A small helical binder for HMG-CoA reductase

Our target is hydroxymethylglutaryl-CoA reductase from an Anaerolineae bacterium, and the sequence may cover just one domain of it.

Target sequence: MAVPSFLLKKLYIKGSLKNTAQGFELALKNNLAPGSLIGLGPLKIDETEYPPSAVTMVTPQGEFKGDQVSSKSPLTFAMNTEVKIRVQGEPISEGTHHIVFSVLTREVGRIEFDLTDNLTP

Starting binder, a 69-residue miniprotein: LPGETPEERRLRIARFLFATGVPPRAVEIHRADLREALRRGEDPAEAYALHRRHAQEIIDFFDAVMRSN

Predicted structure:
Amino acid sequence: MAVPSFLLKKLYIKGSLKNTAQGFELALKNNLAPGSLIGLGPLKIDETEYPPSAVTMVTPQGEFKGDQVSSKSPLTFAMNTEVKIRVQGEPISEGTHHIVFSVLTREVGRIEFDLTDNLTP
Amino acid sequence: LPGETPEERRLRIARFLFATGVPPRAVEIHRADLREALRRGEDPAEAYALHRRHAQEIIDFFDAVMRSN
């Protein structure tokens, strides 16, 4: 059993997928419930996995590498806050992409959700 | 939790989300989705059907909490 997937998908800011100098980025906004991230799973774009070590989370509290997130070093994801997820890797092609998130939270355990977004030039 | 059945886990999560105000936020989300779909010109019959399906998912997820209250 899982939280209704349409709710989890609303964490994602549609249209936020774009390329950067070191790879690409996308964004989440917590419009659902207070959360504490205690682990980051791999981010998956289409068939490519990116380990937590390739991810930097940009939050109001600062920047944190994905592999620094643990039960001893949790990352707070407060209501109504935005987290930008910067991924180190090759640029993403133009067009529609399938994105899969997997995170471990203190409050509700592991959540996984997927979505599609379009990268435009 | 250790020793927790899947149903016990579901109820614990649902109680947490209920207590933190998720049901009204979920209602707002699925209603906003409907408004945006109609604004984009999506077929109204399909937009309303999806809206009703999402409403039912919210009800089904919280049903044990609502029945026990």

The site is largely nonpolar. It includes the target's opening loop, M1 to P4, a helix bearing F6, L7 and K10, and loops around L32 to P34 and E107 to V108. The binder meets it with two helices. Every structure and outcome here is computed, and none has been measured. Each variant is compared with the working design, the best one so far, and swaps always refer to the binder.

1. We begin with F16G+L17M, and the predicted verdict is strongly destabilizing for binding. In the starting binder, F16 rests against the target's E107 and V108, and L17 against its V3. The variant has no reliable pose. Glycine removes the ring and tends to loosen helices, a plausible cause, though we cannot separate it from the methionine swap.

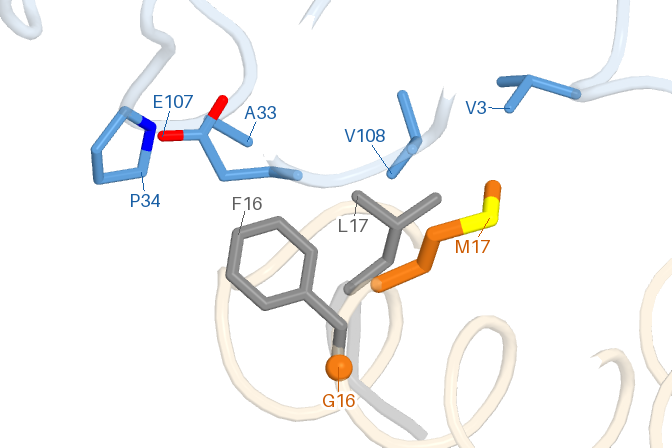
F16G+L17M laid onto the earlier pose near target V3, A33, P34, E107 and V108, with old side chains gray, new ones orange and target residues blue. Only one of the repeated predictions is pictured each time, with dashes for its possible hydrogen bonds; the description keeps to bonds found in a majority of the models.

2. For I13F+F16R+I58W+F61Y, the computed consequence is a large loss in complex formation. Binder I13 and F16 had covered target V108, I58 had met F6, and F61 had lain along M1 to P4. Now the binder cannot be placed with confidence. Added bulk and polarity may both suit these greasy contacts poorly.

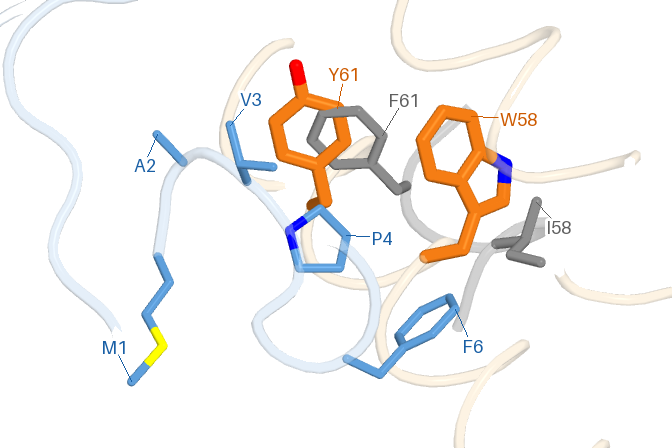
F61Y and I58W beside target M1 to P4 and F6.

3. If P24A+A26G+H30N+R35E is introduced, the prediction is improved binding. On the first helix, A26 leaned on target L7, whereas G26 only grazes F6 and L7. N30 keeps the histidine's contact with F6, and positions 24 and 35 stay off the interface. Binder D60 gains target M1, while V22 loses its hold on L32 and E57 on F6. These contacts do not clearly explain the gain. All four swaps go into the working design.

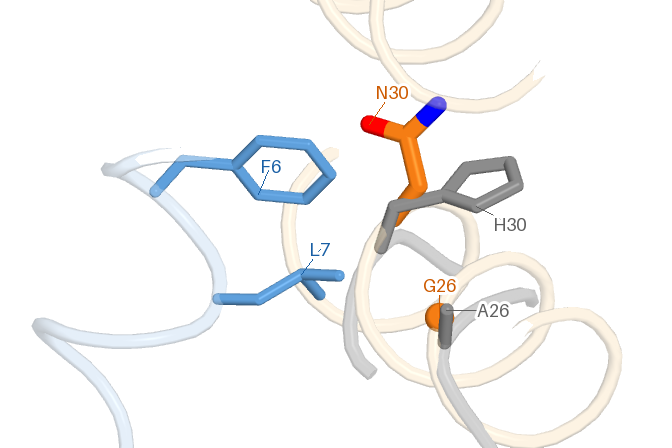
A26G and H30N beside target F6 and L7.

4. Once R9Y+R25Y+I29D+E57V is introduced, we expect a much weaker binder. In the working design, R9 skims the target near V108, R25 hydrogen-bonds to the backbone of target L32, I29 sits against L7 and K10, and E57 against P4. No trustworthy pose emerges. Putting aspartate's charge next to a leucine could be costly, but it is only one suspect.

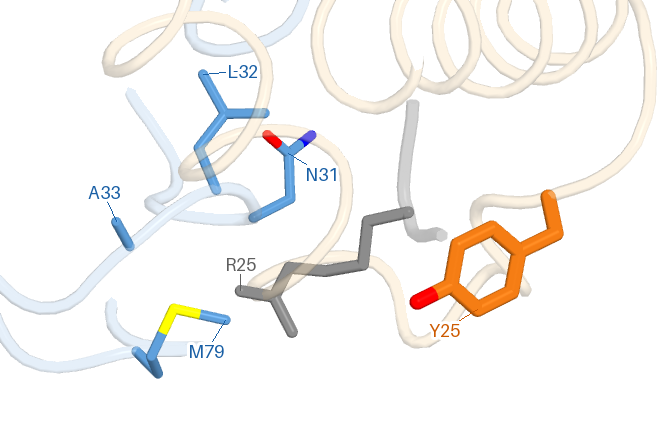
R25Y laid onto the earlier pose near target N31, L32, A33 and M79.

5. In this binder, D33Q+F61V reduces predicted binding. D33 formed a salt bridge with target K10, and the neutral glutamine only brushes K10 and F6. On the second helix, F61 spanned target M1 to P4, but valine reaches only P4. Binder D60 also lets go of M1. Both the lost charge pair and the smaller nonpolar surface probably matter.

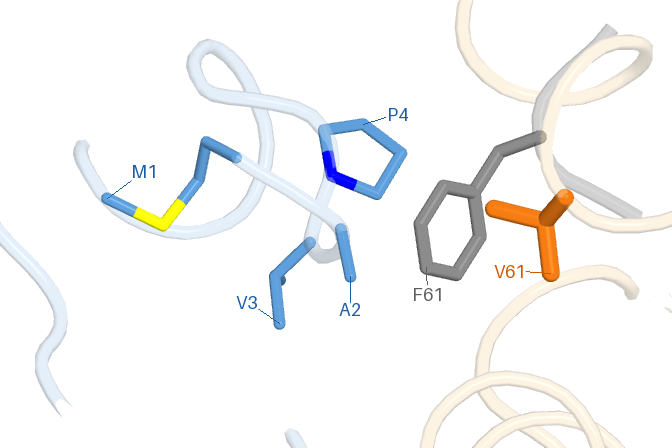
F61V beside target M1, A2, V3 and P4.

6. Next is I13V+I29V, modelled as strongly destabilizing for the complex. Each swap trims a single carbon from the first helix. Yet V13 keeps target V108 and adds M1, and V29 keeps L7 and K10 and adds F6. Only binder D60's contact with M1 disappears, so the contacts do not account for so large a drop.

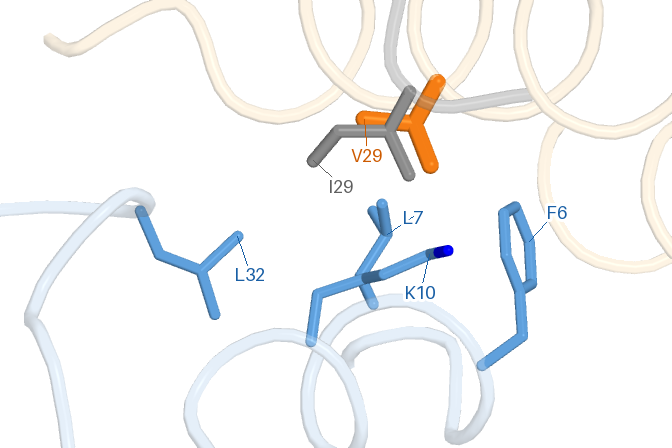
I29V beside target F6, L7, K10 and L32.

7. V22I+R25Y+H54F brings a large predicted loss in complex formation. Binder V22 had lightly touched target L7, L32 and A33, R25 had bonded to the L32 backbone, and H54 had rested on F6. The variant finds no dependable pose. These swaps raise hydrophobicity, which evidently is not enough, perhaps because shape and hydrogen bonding also count.

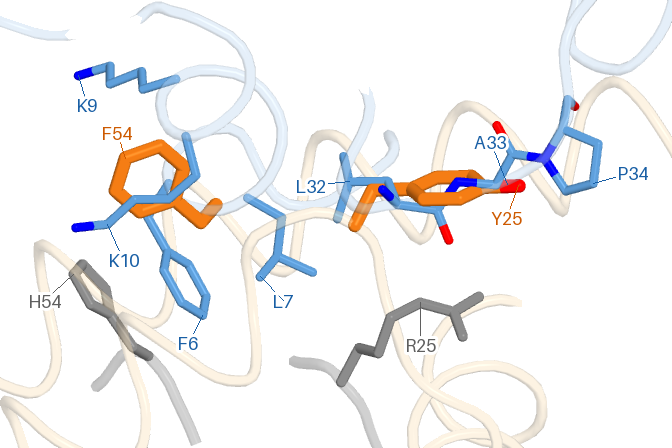
R25Y and H54F laid onto the earlier pose near target F6, L7, K9, K10 and L32 to P34.

8. If we introduce R10D+G26D, the computed verdict is severe impairment. Binder R10 lay against target M1, and G26 sat close to F6 and L7. With both changed, the placement becomes uncertain. Aspartate is short and costly to strip of water, so it may fit badly beside either nonpolar patch.

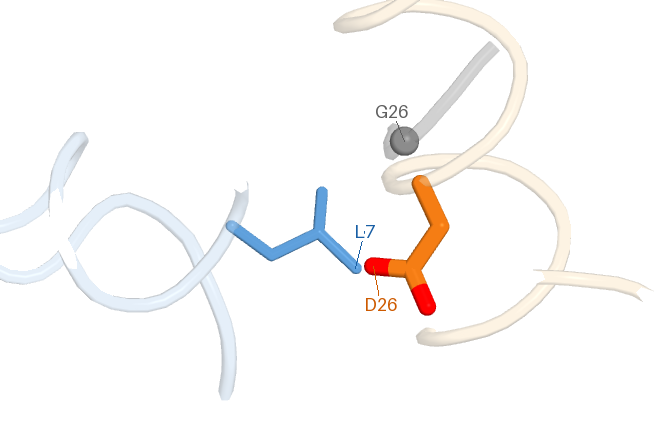
G26D beside target L7.

9. With R10G+F16W, the design becomes a far weaker binder in the prediction. G10 gives up the arginine's contact with target M1. W16 keeps E107 and V108, adds A33 and hydrogen-bonds to the backbone of P34. Elsewhere, binder L1, T20 and V65 pick up target R106, A33 and M1 respectively, while L17 loses V108 and D60 loses M1. A glycine in the helix may outweigh the new contacts, but tryptophan is not tested alone.

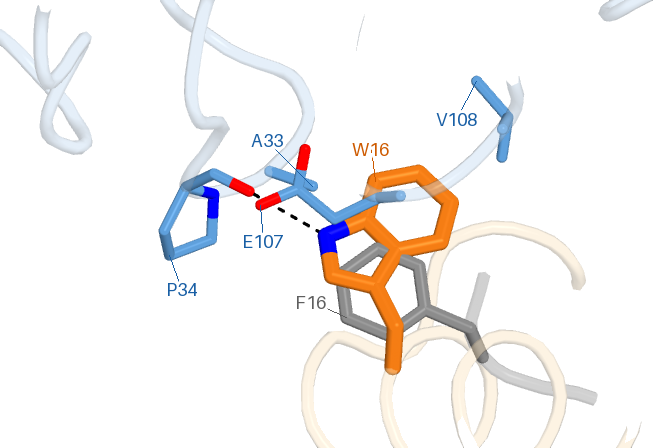
F16W beside target A33, P34, E107 and V108.

10. Here, I13M+F16V+D60I sharply reduces modelled binding. M13 keeps target V108 and adds E107, but V16 no longer holds either, and I60 drops the aspartate's contact with M1. Binder L17 takes over from R10 at that methionine. Valine may be too short to do the ring's job at position 16 in this pose.

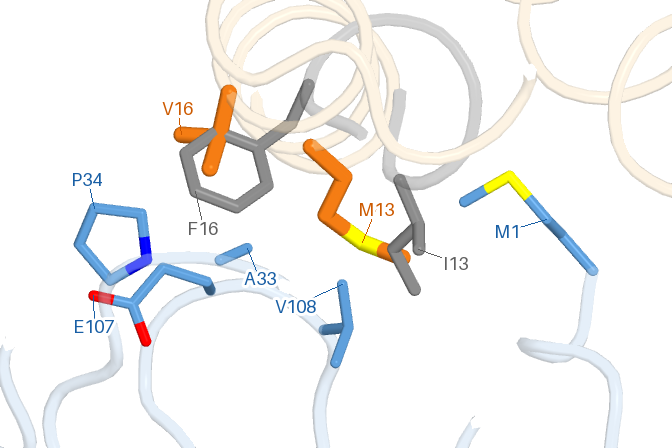
I13M and F16V beside target M1, A33, P34, E107 and V108.

11. For R9F+I58F, the predicted verdict is strongly destabilizing. Position 9 only skims target V108 before and after. On the second helix, I58 pressed against target F6, while F58 meets L7 instead. Binder L17 loses V108 and E57 loses P4, suggesting that the larger ring disturbs the fit nearby.

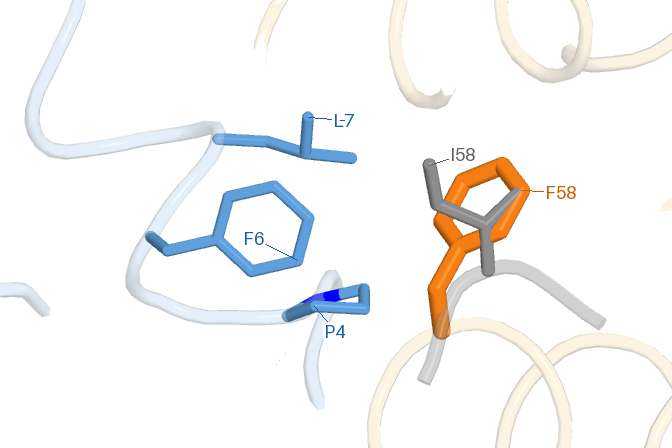
I58F beside target P4, F6 and L7.

12. The expected consequence of G26N+E57V is a large loss in complex formation. Binder G26 had lain just off target F6 and L7, and E57 against P4. No convincing pose remains. Both aspartate and asparagine at 26 appear in poorer variants, hinting at limited room, although E57V has also been in a poor variant before.

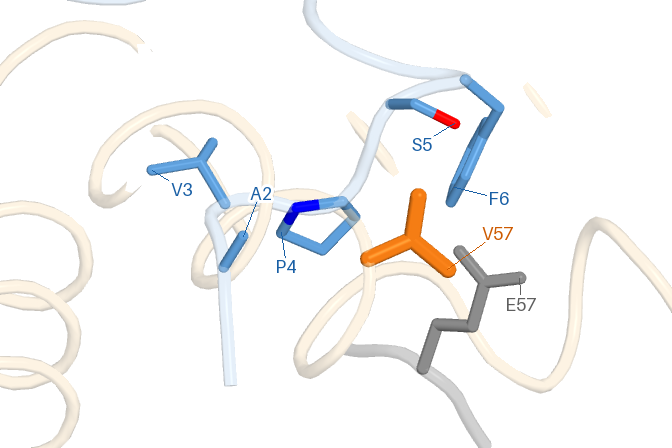
E57V laid onto the earlier pose near target A2 to F6.

13. If R25Y+N30E+D33E+F61V is introduced, predicted binding is greatly impaired. Y25 trades the backbone hydrogen bond for contact with target L7, N31 and L32. E30 loosens the contact with F6, and V61 again reaches only P4. Binder L17 loses V108 and D60 loses M1. E33 preserves the salt bridge to K10, so that bridge alone does not appear sufficient.

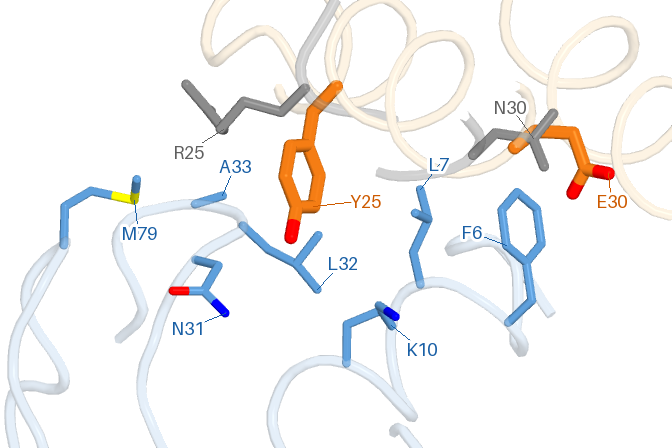
R25Y and N30E beside target F6, L7, K10, N31, L32, A33 and M79.

14. Once R12K+Y48E+L50K is introduced, the model gives us a tighter binder. R12 only just reached target E107, and K12 makes no lasting contact. Positions 48 and 50, on the second helix, are off the interface before and after. The contacts offer no explanation, though charged residues might suit the binder's own surface better. These swaps join the working design.

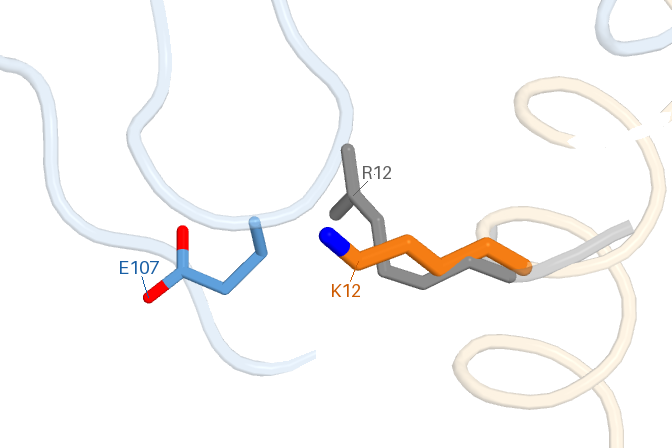
R12K beside target E107.

15. In this binder, R10V+I29V+F61W greatly reduces computed binding. V10 scarcely reaches target M1, and W61 keeps A2 to P4 but misses M1. V29 retains L7 and K10. Binder T20 moves from target P34 to A33 and R25 settles against L32, while L17 loses V3 and V108. Poorer cover of the target's opening loop is a likely contributor.

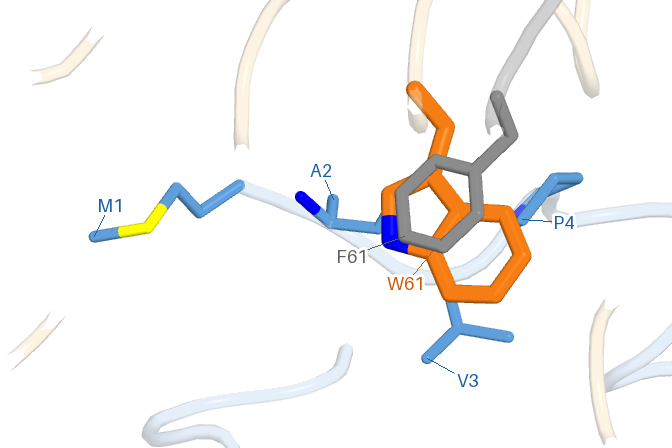
F61W beside target M1, A2, V3 and P4.

16. For P23F+A47V, the predicted verdict is stabilizing for binding. Neither position holds the target before or after, yet the pose shifts. Binder L11 now meets target R106, and R15 lies against E107 and hydrogen-bonds to its backbone. Meanwhile R10 leaves M1, I13 leaves V108 and F16 leaves E107. The effect seems indirect, perhaps through the binder's own shape. We keep both swaps.

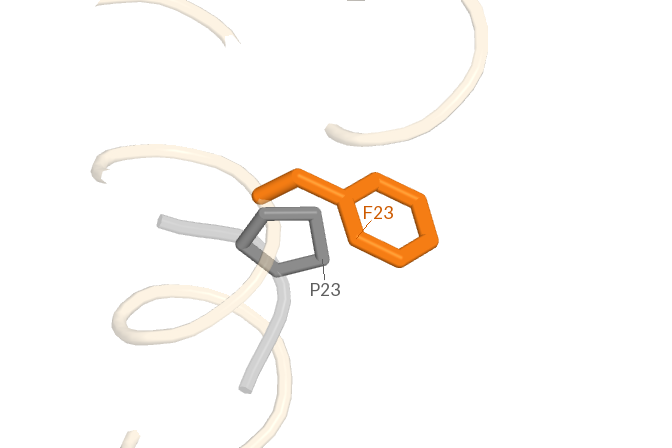
P23F, with no target residue close enough to be drawn.

That last variant is the best overall, with a confidently modelled interface and far better predicted binding than the start. It carries K12, F23, A24, G26, N30, E35, V47, E48 and K50.

Final binder: LPGETPEERRLKIARFLFATGVFARGVEINRADLEEALRRGEDPAEVEAKHRRHAQEIIDFFDAVMRSN

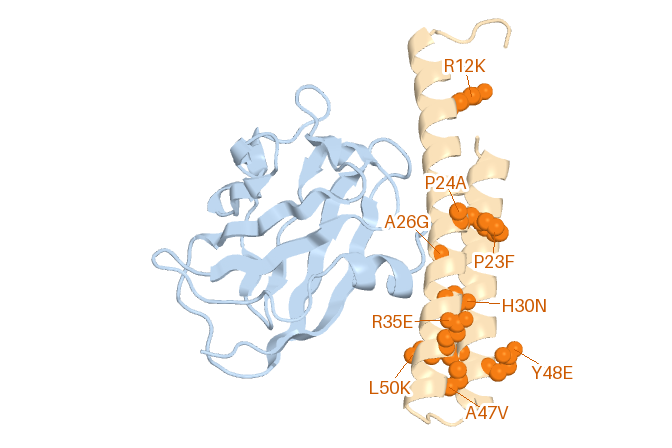
The final complex, with the target pale blue, the binder pale orange and side chains that differ from the start as orange spheres.

So what does this target want? The predictions favor nonpolar cover for its opening loop and V108. In the final pose, binder F61 spans M1 to P4 and V108, F18 touches V3, A33, E107 and V108, V65 meets M1, and E57 meets P4. Target F6 is surrounded by binder N30, H54 and I58, while I29 lies against L7 and K10.

Around that core, they favor an acidic residue at binder position 33 for target K10, a long arginine at 25 against L32, a leucine at 11 against R106, and an arginine at 15 that can bond to the E107 backbone.

They disfavor variants that replace F61 or I29, put aromatics at 25 or 58, or give position 26 a polar side chain. Replacing R10 or F16 also goes with poorer predictions in the earlier pose. Since swaps always come in groups, these warnings apply to combinations. The predicted gains come from leaving the main nonpolar contacts unswapped and changing residues at the edge of the interface or away from it.